The target was a GNAT family N-acetyltransferase from Bacillota, or possibly one domain of it, and the binder was a 69-residue minibinder.

Target sequence: MIKQAREFVIKQLHTSDIFPGLFDTFAHSQKITKKWIKNRESWVLTDASILREWSSEKRIWISEYIIQQINRGGITVGAFYEAQLIGFCCVDGVLSGNSAKYANLTMLFVDDVWKRNGIGRMLFQEACNHAIALGAEKLFISAIPSVETISFYFKMGCIDAVEIVEKFIDSENDRYLEFNLKL

Starting binder: DDEKEMAELALEMFSVRRQLEAATSGDDDSGAARAFRARLRELLSQLQAIFRKMGGRAFFIIDDEEDEQ

Predicted starting complex, target first:
């Protein structure tokens, strides 16, 4: 049987596309039952009981966050199905790093209902394309250390970061990853 | 709480941007337009301060030496 083709629209968002209700229907509730913790120079998979979800307040201020990132030269890409936002990613416009020019992948989210449809991979590729256009040599990611999130980035070809770009760190408890854009 | 304050500031920024757009329909350098731009800068400064208090570094604004003077 041939599966029905997914008709997603992938497009760059401009500030005029951003409004307070943009994320009202975006499904995000991540239950984390296993996470990576760094012990000296190795990673240890540890049990956890963490629920990550967005409050209605967070949905509003993330919209403003995206506008401000775009205003300073960043890129935001949205994935849409029939005008409904089902995924997005953000790359900051500022490059940094000592060993290479790193771009910062600050967000990558896929609507919970739409996961496993290849949207995350498409968004990651768009992030890489825009980072190359910014002049970056590598992508830096301060990743939530859930087993699922880290597995996704490893499948995309990321590795543990060789350089820790301090100004790109979200949390000292994150797992820092990089992706080589020069291939 | 901090997230509620973040959301209230964001909504005010959306409102002020709309007012600025209306004020600049014929003269981008009017006194009203300058006042709205100043208000946006003030709101952004408050938003950044709360974001850092919540532990945010990479999500919202990347600090640089110019902003810390």

The site centred on a helical stretch of the target, from Glu57 to Arg72, bordered by loops carrying Ile18, Phe19, Pro20 and Ser55. The binder faced it with two helices and a loop following the second.

All structures and binding effects described here were predicted by computation, and none was measured in a laboratory. Each design was made by mutating the best binder so far, called the reference, and was compared with it. The starting binder was the first reference.

## Design 1: positions 3, 11, 14 and 51

Glu3→Pro/Leu11→Ile/Phe14→Gln/Phe51→Glu gave a much poorer predicted binder. In the reference, Glu3 hydrogen-bonded to target Ser55, Leu11 lay against target Pro20 and Ile60, and Phe51 met target Trp61 and Tyr65. Phe14 sat among target Ile18, Phe19, Pro20, Ser63, Glu64 and Ile67. The variant could not be placed reliably, plausibly because polar side chains had replaced two rings that covered largely hydrophobic surfaces.

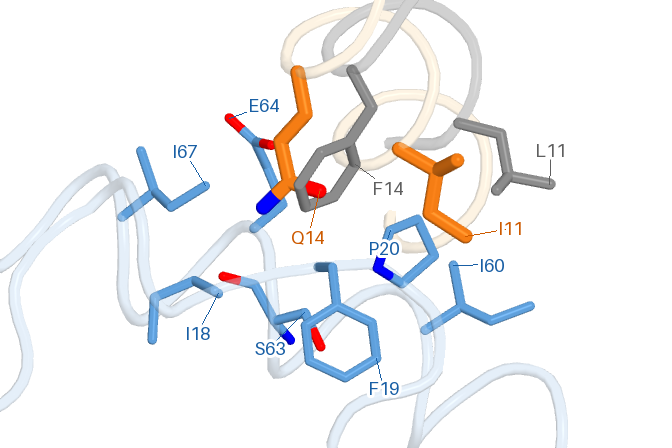
Phe14→Gln and Leu11→Ile overlaid on the reference pose near target Phe19, Pro20 and Ile60, with old side chains gray, new ones orange and target residues blue. Dashes in these pictures mark polar contacts in a single prediction; the discussion ignores those that don't recur across predictions.

## Design 2: positions 10, 11 and 59

Ala10→Tyr/Leu11→Tyr/Phe59→Tyr was expected to be a far weaker binder. Ala10 had rested against target Trp61 and Glu64, and Phe59 against target Tyr65. No dependable binding arrangement emerged. Large rings at positions 10 and 11 may have left the first helix too bulky to lie against the target.

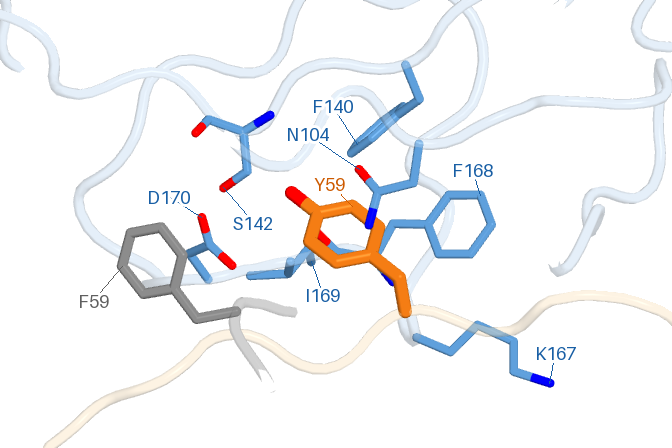
Phe59→Tyr overlaid on the reference pose, with target Phe140, Phe168 and Ile169.

## Design 3: positions 44, 47 and 57

A poorer predicted binder resulted from Leu44→Ala/Leu47→Gln/Arg57→Leu. Leu44 had packed against target Gln68, which the shorter alanine only grazed, although Gln47 now hydrogen-bonded to it. Position 57 remained peripheral. The binder shifted and its Phe14 lost contact with target Ile18, so the new hydrogen bond apparently did not compensate for looser packing.

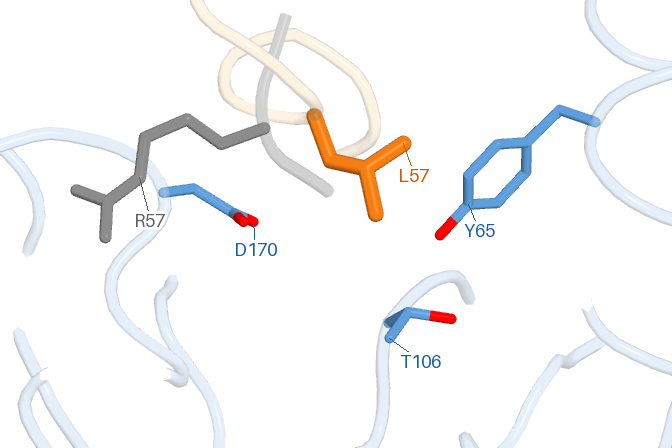
Arg57→Leu near target Tyr65, Thr106 and Asp170, with the old binder overlaid on the new pose.

## Design 4: positions 14, 51 and 58

With Phe14→Gln/Phe51→Val/Ala58→Leu, the design was expected to be a much weaker binder. It adopted a different pose, with Gln14 hydrogen-bonded to target Glu82, Val51 against target Val9 and Leu58 against target Glu7. Ala58 had only brushed target Tyr65, so losing the two phenylalanines seemed the likelier reason for leaving the original site.

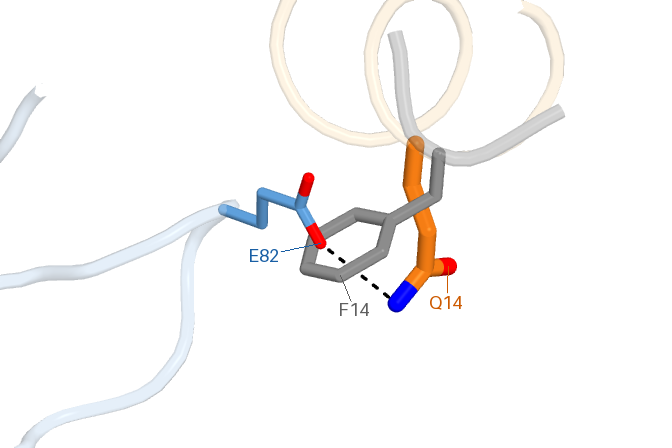
Phe14→Gln beside target Glu82, with the old binder overlaid on the new pose.

## Design 5: positions 3, 27 and 61

Glu3→Asp/Asp27→Gly/Ile61→Asn produced a better predicted binder. In a shifted pose, Asp3 kept the hydrogen bond to target Ser55, added one to target Trp61 and lay against target Lys58. The shorter side chain may have held its carboxylate where both hydrogen-bond donors could reach it. Position 27 had no lasting contact and position 61 only skimmed target Arg72, before and after, but neither could be excluded as a contributor. This design became the reference.

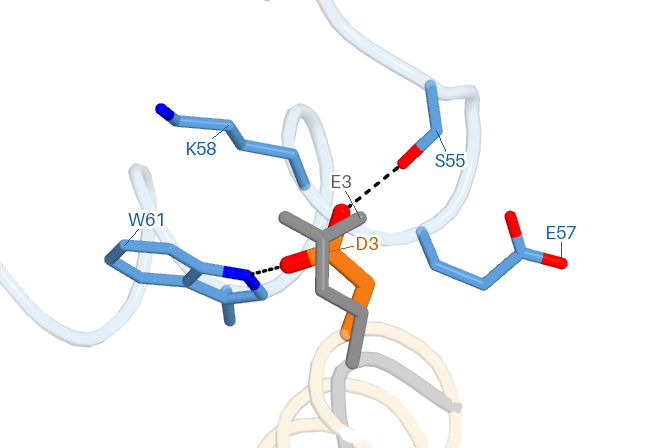
Glu3→Asp with target Ser55, Glu57, Lys58 and Trp61.

## Design 6: positions 14, 59 and 60

The combination Phe14→Trp/Phe59→Ile/Phe60→Ile was a far poorer predicted binder. Trp14 retained only target Phe19 and Pro20 from the pocket that phenylalanine had filled. Ile59 kept target Trp61 but lost Tyr65, while Ile60 left target Tyr65 and Gln68 for Trp61, Ile62, Met107 and Phe109. The neighbouring binder loop gained contacts too, but these apparently could not replace the fit of the original rings.

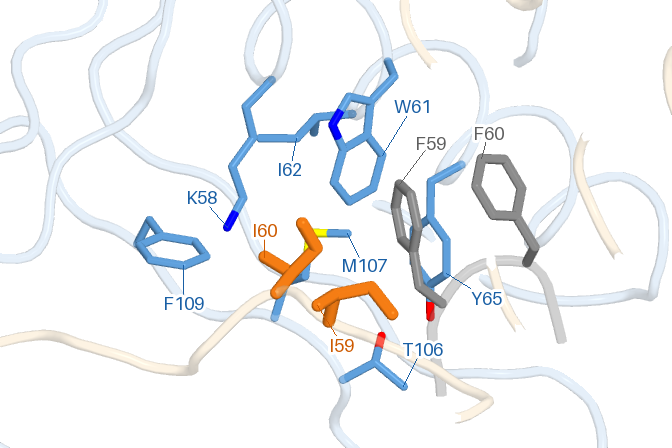
Phe59→Ile and Phe60→Ile near target Trp61, Ile62 and Tyr65, with the old binder overlaid on the new pose.

## Design 7: positions 17, 65 and 66

Arg17→Glu/Glu65→Ser/Glu66→Asp was expected to be a weaker binder. Arg17 had formed a salt bridge with target Glu64 and leaned on target Ile67. Glu17 instead put a negative charge beside that glutamate, though it hydrogen-bonded to target Gln68 as the binder shifted. Since binder positions 65 and 66 had no persistent contacts, the charge reversal was the most plausible cause.

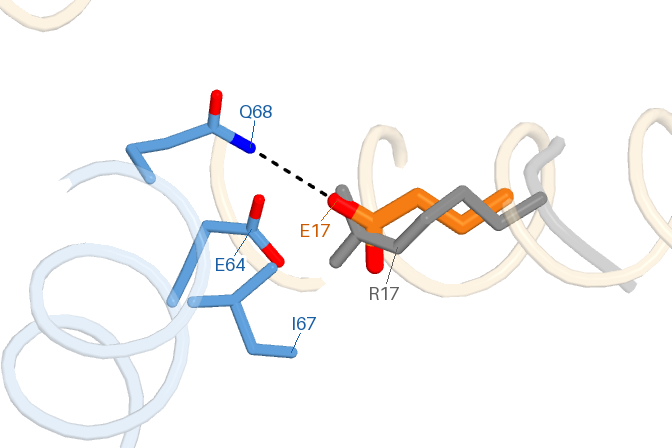
Arg17→Glu with target Glu64, Ile67 and Gln68.

## Design 8: positions 50, 63 and 65

Ile50→Val/Asp63→Lys/Glu65→Asp made a comparable predicted binder. The pose moved, but none of these positions engaged the target steadily in either design, which probably explains why even a charge reversal was tolerated. Design 5 remained the reference.

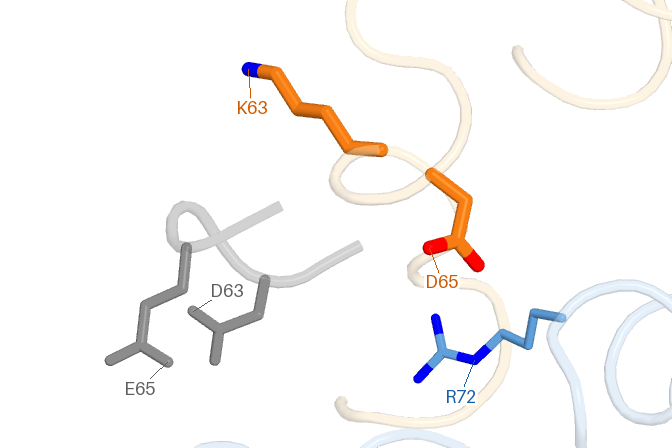
Glu65→Asp and Asp63→Lys with target Arg72, the old binder overlaid on the new pose.

## Design 9: positions 3, 6, 14 and 61

A much weaker binder was expected from Asp3→Asn/Met6→Ile/Phe14→Met/Asn61→Phe, and its placement was uncertain. Asp3 and Met6 had both engaged target Trp61, while Asn61 was marginal. Methionine at position 14 was hydrophobic but lacked a flat ring, and may have filled the pocket poorly just as the contacts to target Trp61 were disturbed.

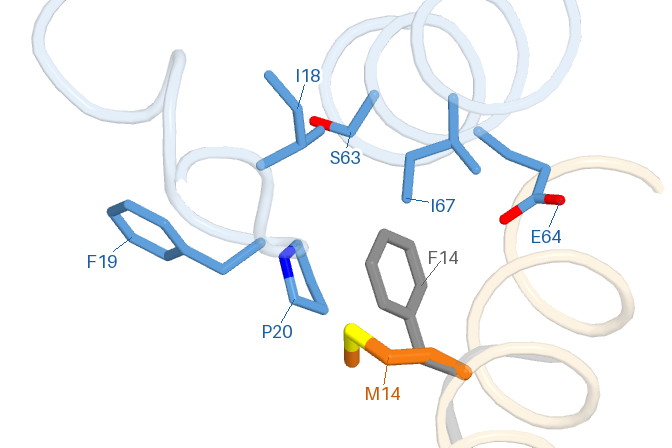
Phe14→Met overlaid on the reference pose, among target Ile18, Phe19, Pro20 and Ile67.

## Design 10: positions 11, 14, 59 and 65

Leu11→Met/Phe14→Tyr/Phe59→Leu/Glu65→Trp proved a much poorer predicted binder, with no trustworthy pose. Leu11 and Phe14 had shared target Pro20, and Phe59 had spanned target Trp61 and Tyr65, whereas binder Glu65 had no regular partner. Tyrosine preserved the ring at position 14, but its hydroxyl may have been hard to accommodate. The other mutations could also have been responsible.

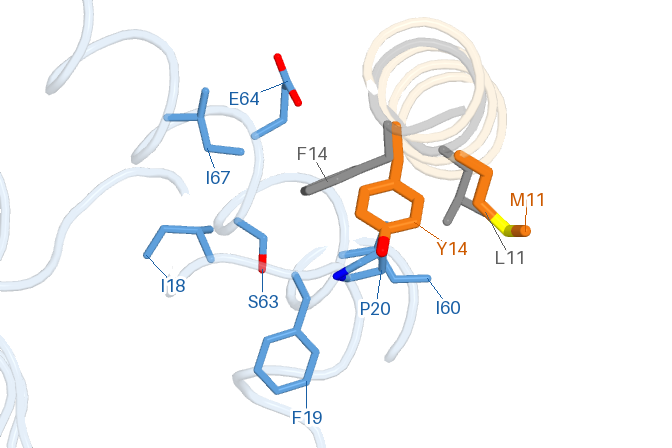
Phe14→Tyr and Leu11→Met overlaid on the reference pose, near target Pro20, Ile60 and Ile67.

## Design 11: positions 4, 44, 54 and 57

Lys4→Tyr/Leu44→Met/Met54→Gln/Arg57→Glu was expected to be a weaker binder. Tyr4 lost a faint contact with target Glu57, and Gln54 lost methionine's packing against target Trp61. Met44 moved from target Gln68 to Trp61, Glu64 and Tyr65, and binder position 57 exchanged target Ile169 for a salt bridge with target Lys35. As the binder slid, Asp3 lost its hydrogen bonds and Met6 left target Trp61, losses that seemed to outweigh the gains.

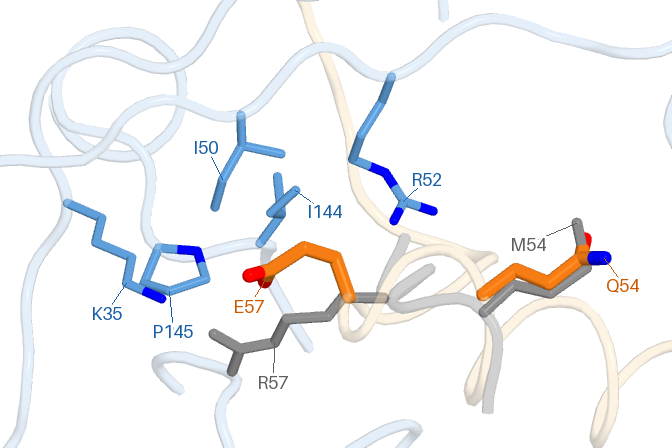
Arg57→Glu and Met54→Gln with target Lys35, Ile50 and Ile144, the old binder overlaid on the new pose.

## Design 12: positions 14, 17 and 65

The predicted binder was far poorer after Phe14→Met/Arg17→Ala/Glu65→Leu, and no convincing complex was obtained. Phe14 and Arg17, a helical turn apart, had both contacted target Glu64 and Ile67. Removing the ring and the salt bridge together probably undermined that end of the interface.

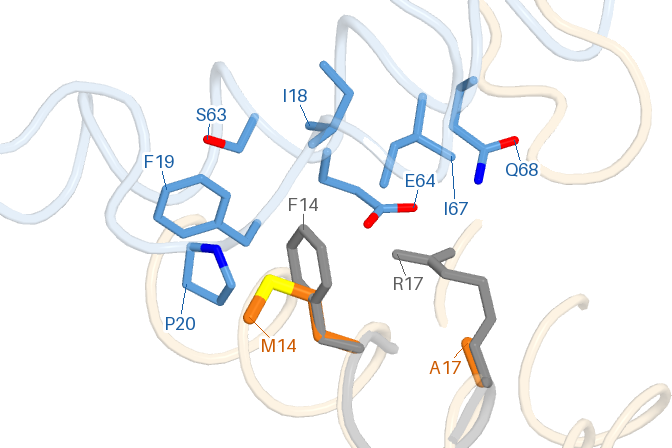
Phe14→Met and Arg17→Ala overlaid on the reference pose, with target Phe19, Glu64 and Ile67.

## Design 13: positions 3, 4, 44 and 57

Asp3→Thr/Lys4→Arg/Leu44→Val/Arg57→Ala yielded what was expected to be a much weaker binder. Thr3 lay against target Glu57 and Lys58 without the aspartate's hydrogen bonds, and Arg4 was as marginal as lysine. Val44 scarcely reached target Gln68, and position 57 moved from target Ile169 to Asp170. The shift also separated binder Ala10 from target Trp61, suggesting that several modest losses had accumulated.

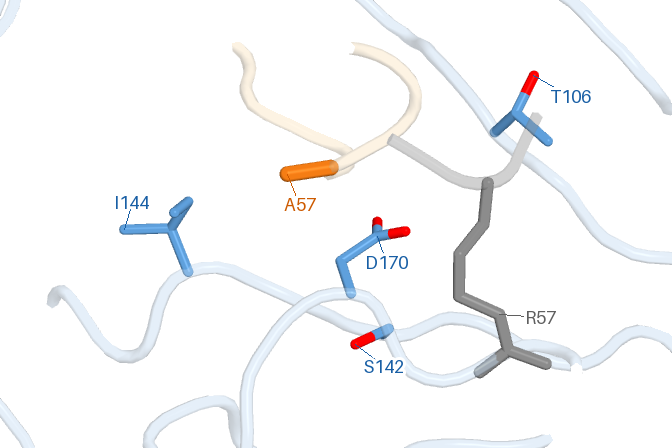
Arg57→Ala near target Thr106, Ile144 and Asp170, with the old binder overlaid on the new pose.

## Design 14: positions 13, 14, 17 and 60

Met13→Leu/Phe14→Tyr/Arg17→Val/Phe60→Tyr was a much poorer predicted binder and lacked a reliable pose. Met13, Phe14 and Arg17 had surrounded target Glu64, while Phe60 had covered target Tyr65 and Gln68. Valine could not pair with the glutamate, and the added hydroxyls may have compounded that loss.

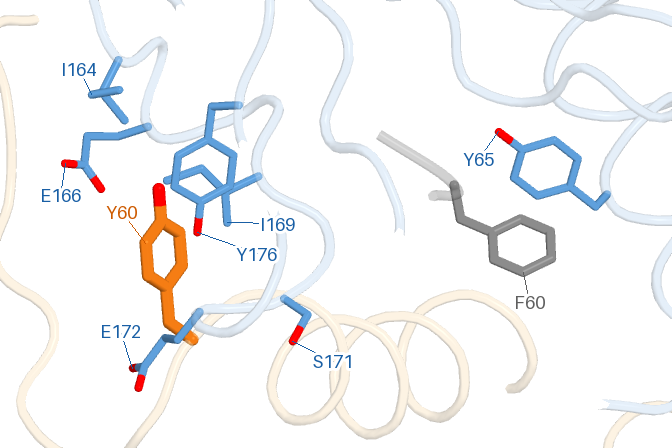
Phe60→Tyr overlaid on the reference pose, with target Tyr65, Ile169 and Tyr176.

## Design 15: positions 11, 14 and 44

For Leu11→Val/Phe14→Leu/Leu44→Ile, the expectation was a far weaker binder. Its position on the target was unresolved. All three side chains stayed hydrophobic, but those that had faced target Pro20 became smaller, and the one facing target Gln68 changed its branching. Size and shape therefore appeared to matter beyond hydrophobicity alone.

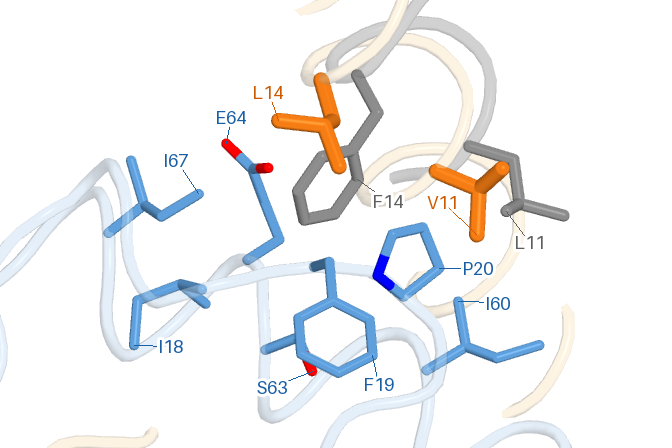
Phe14→Leu and Leu11→Val overlaid on the reference pose, near target Phe19, Pro20 and Ile60.

## Design 16: positions 3, 17 and 60

Asp3→Glu/Arg17→Lys/Phe60→Val gave a far poorer predicted binder that could not be positioned with confidence. Glutamate at position 3 had been compatible with the starting pose, so suspicion fell mainly on the other mutations. Lysine kept the charge but lacked the broad guanidinium group that had paired with target Glu64, and valine offered much less surface to target Tyr65 and Gln68.

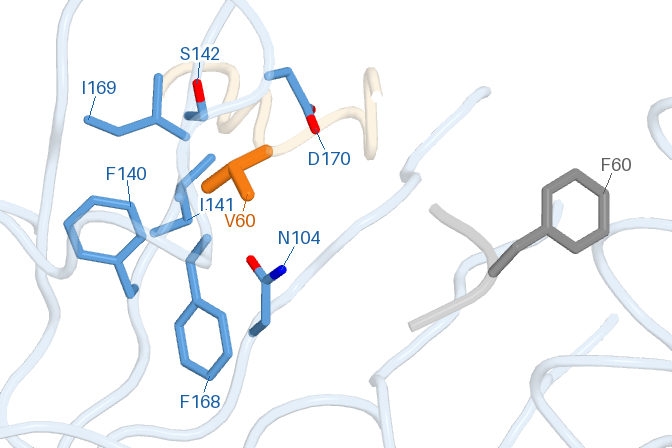
Phe60→Val overlaid on the reference pose, with target Phe140, Phe168 and Ile169.

## Design 17: positions 58, 65, 66 and 67

Ala58→Asp/Glu65→Asp/Glu66→Lys/Asp67→Glu was expected to be a stronger binder. Position 58 traded a glancing contact with target Asp170 for one with target Arg72, and the other mutated residues still had no steady partners. Their own contacts thus explained little. The pose shifted, however, and binder Phe59 gained packing against target Gln68 and Gln69, suggesting an indirect benefit from a better-seated loop. These mutations were kept.

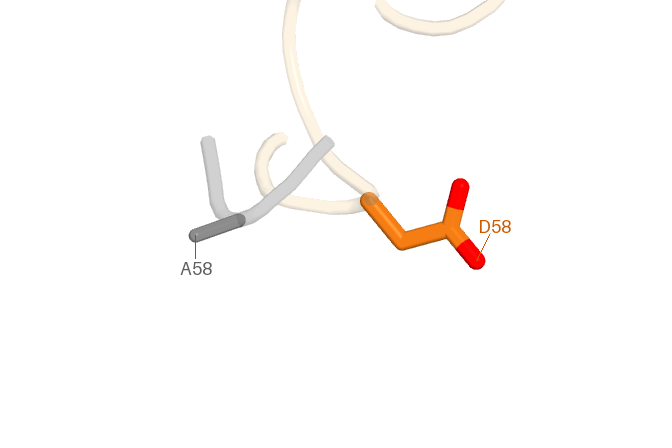
Ala58→Asp, with the old binder overlaid on the new pose and no target residue close enough to draw.

## What the predictions favoured

Design 17, which also carried the mutations of design 5, was the best overall. It was a better predicted binder than the starting sequence, and its interface was modelled with confidence.

Final binder: DDDKEMAELALEMFSVRRQLEAATSGGDDSGAARAFRARLRELLSQLQAIFRKMGGRDFFNIDDDKEEQ

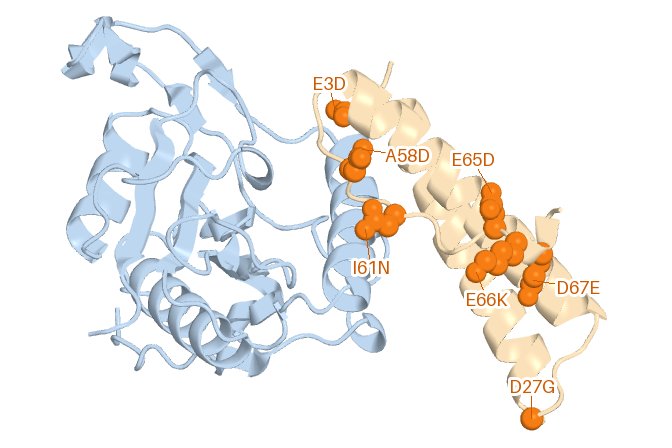
The final complex, with the target pale blue, the binder pale orange and side chains differing from the start as orange spheres.

The predictions favoured a first helix with Phe14 in the pocket lined by target Ile18, Phe19, Pro20 and Ile67, and Leu11 beside it on target Pro20 and Ile60. Small alanines at binder positions 7 and 10 lay against the target helix, with Met6 on target Trp61 and Met13 on target Glu64. Polar contacts flanked this core, Asp3 hydrogen-bonding to target Ser55 and Trp61, and Arg17 pairing with target Glu64.

From the second helix, Phe51 and Met54 covered target Trp61, and Leu44 reached target Gln68. In the loop, Phe59 and Phe60 spread their rings over target Tyr65 and Gln68, while Arg57 formed a salt bridge with target Asp170.

The predictions argued against replacing Phe14 or Leu11, even with similar side chains, since every design that did so fared much worse. They also disfavoured an acid facing target Glu64, a shorter residue at binder position 44 and loss of the other interface phenylalanines. Because mutations always came in groups, these preferences remained inferences. The most room for variation appeared to lie in loop positions with little target contact, provided the hydrophobic core and its polar flanks were preserved.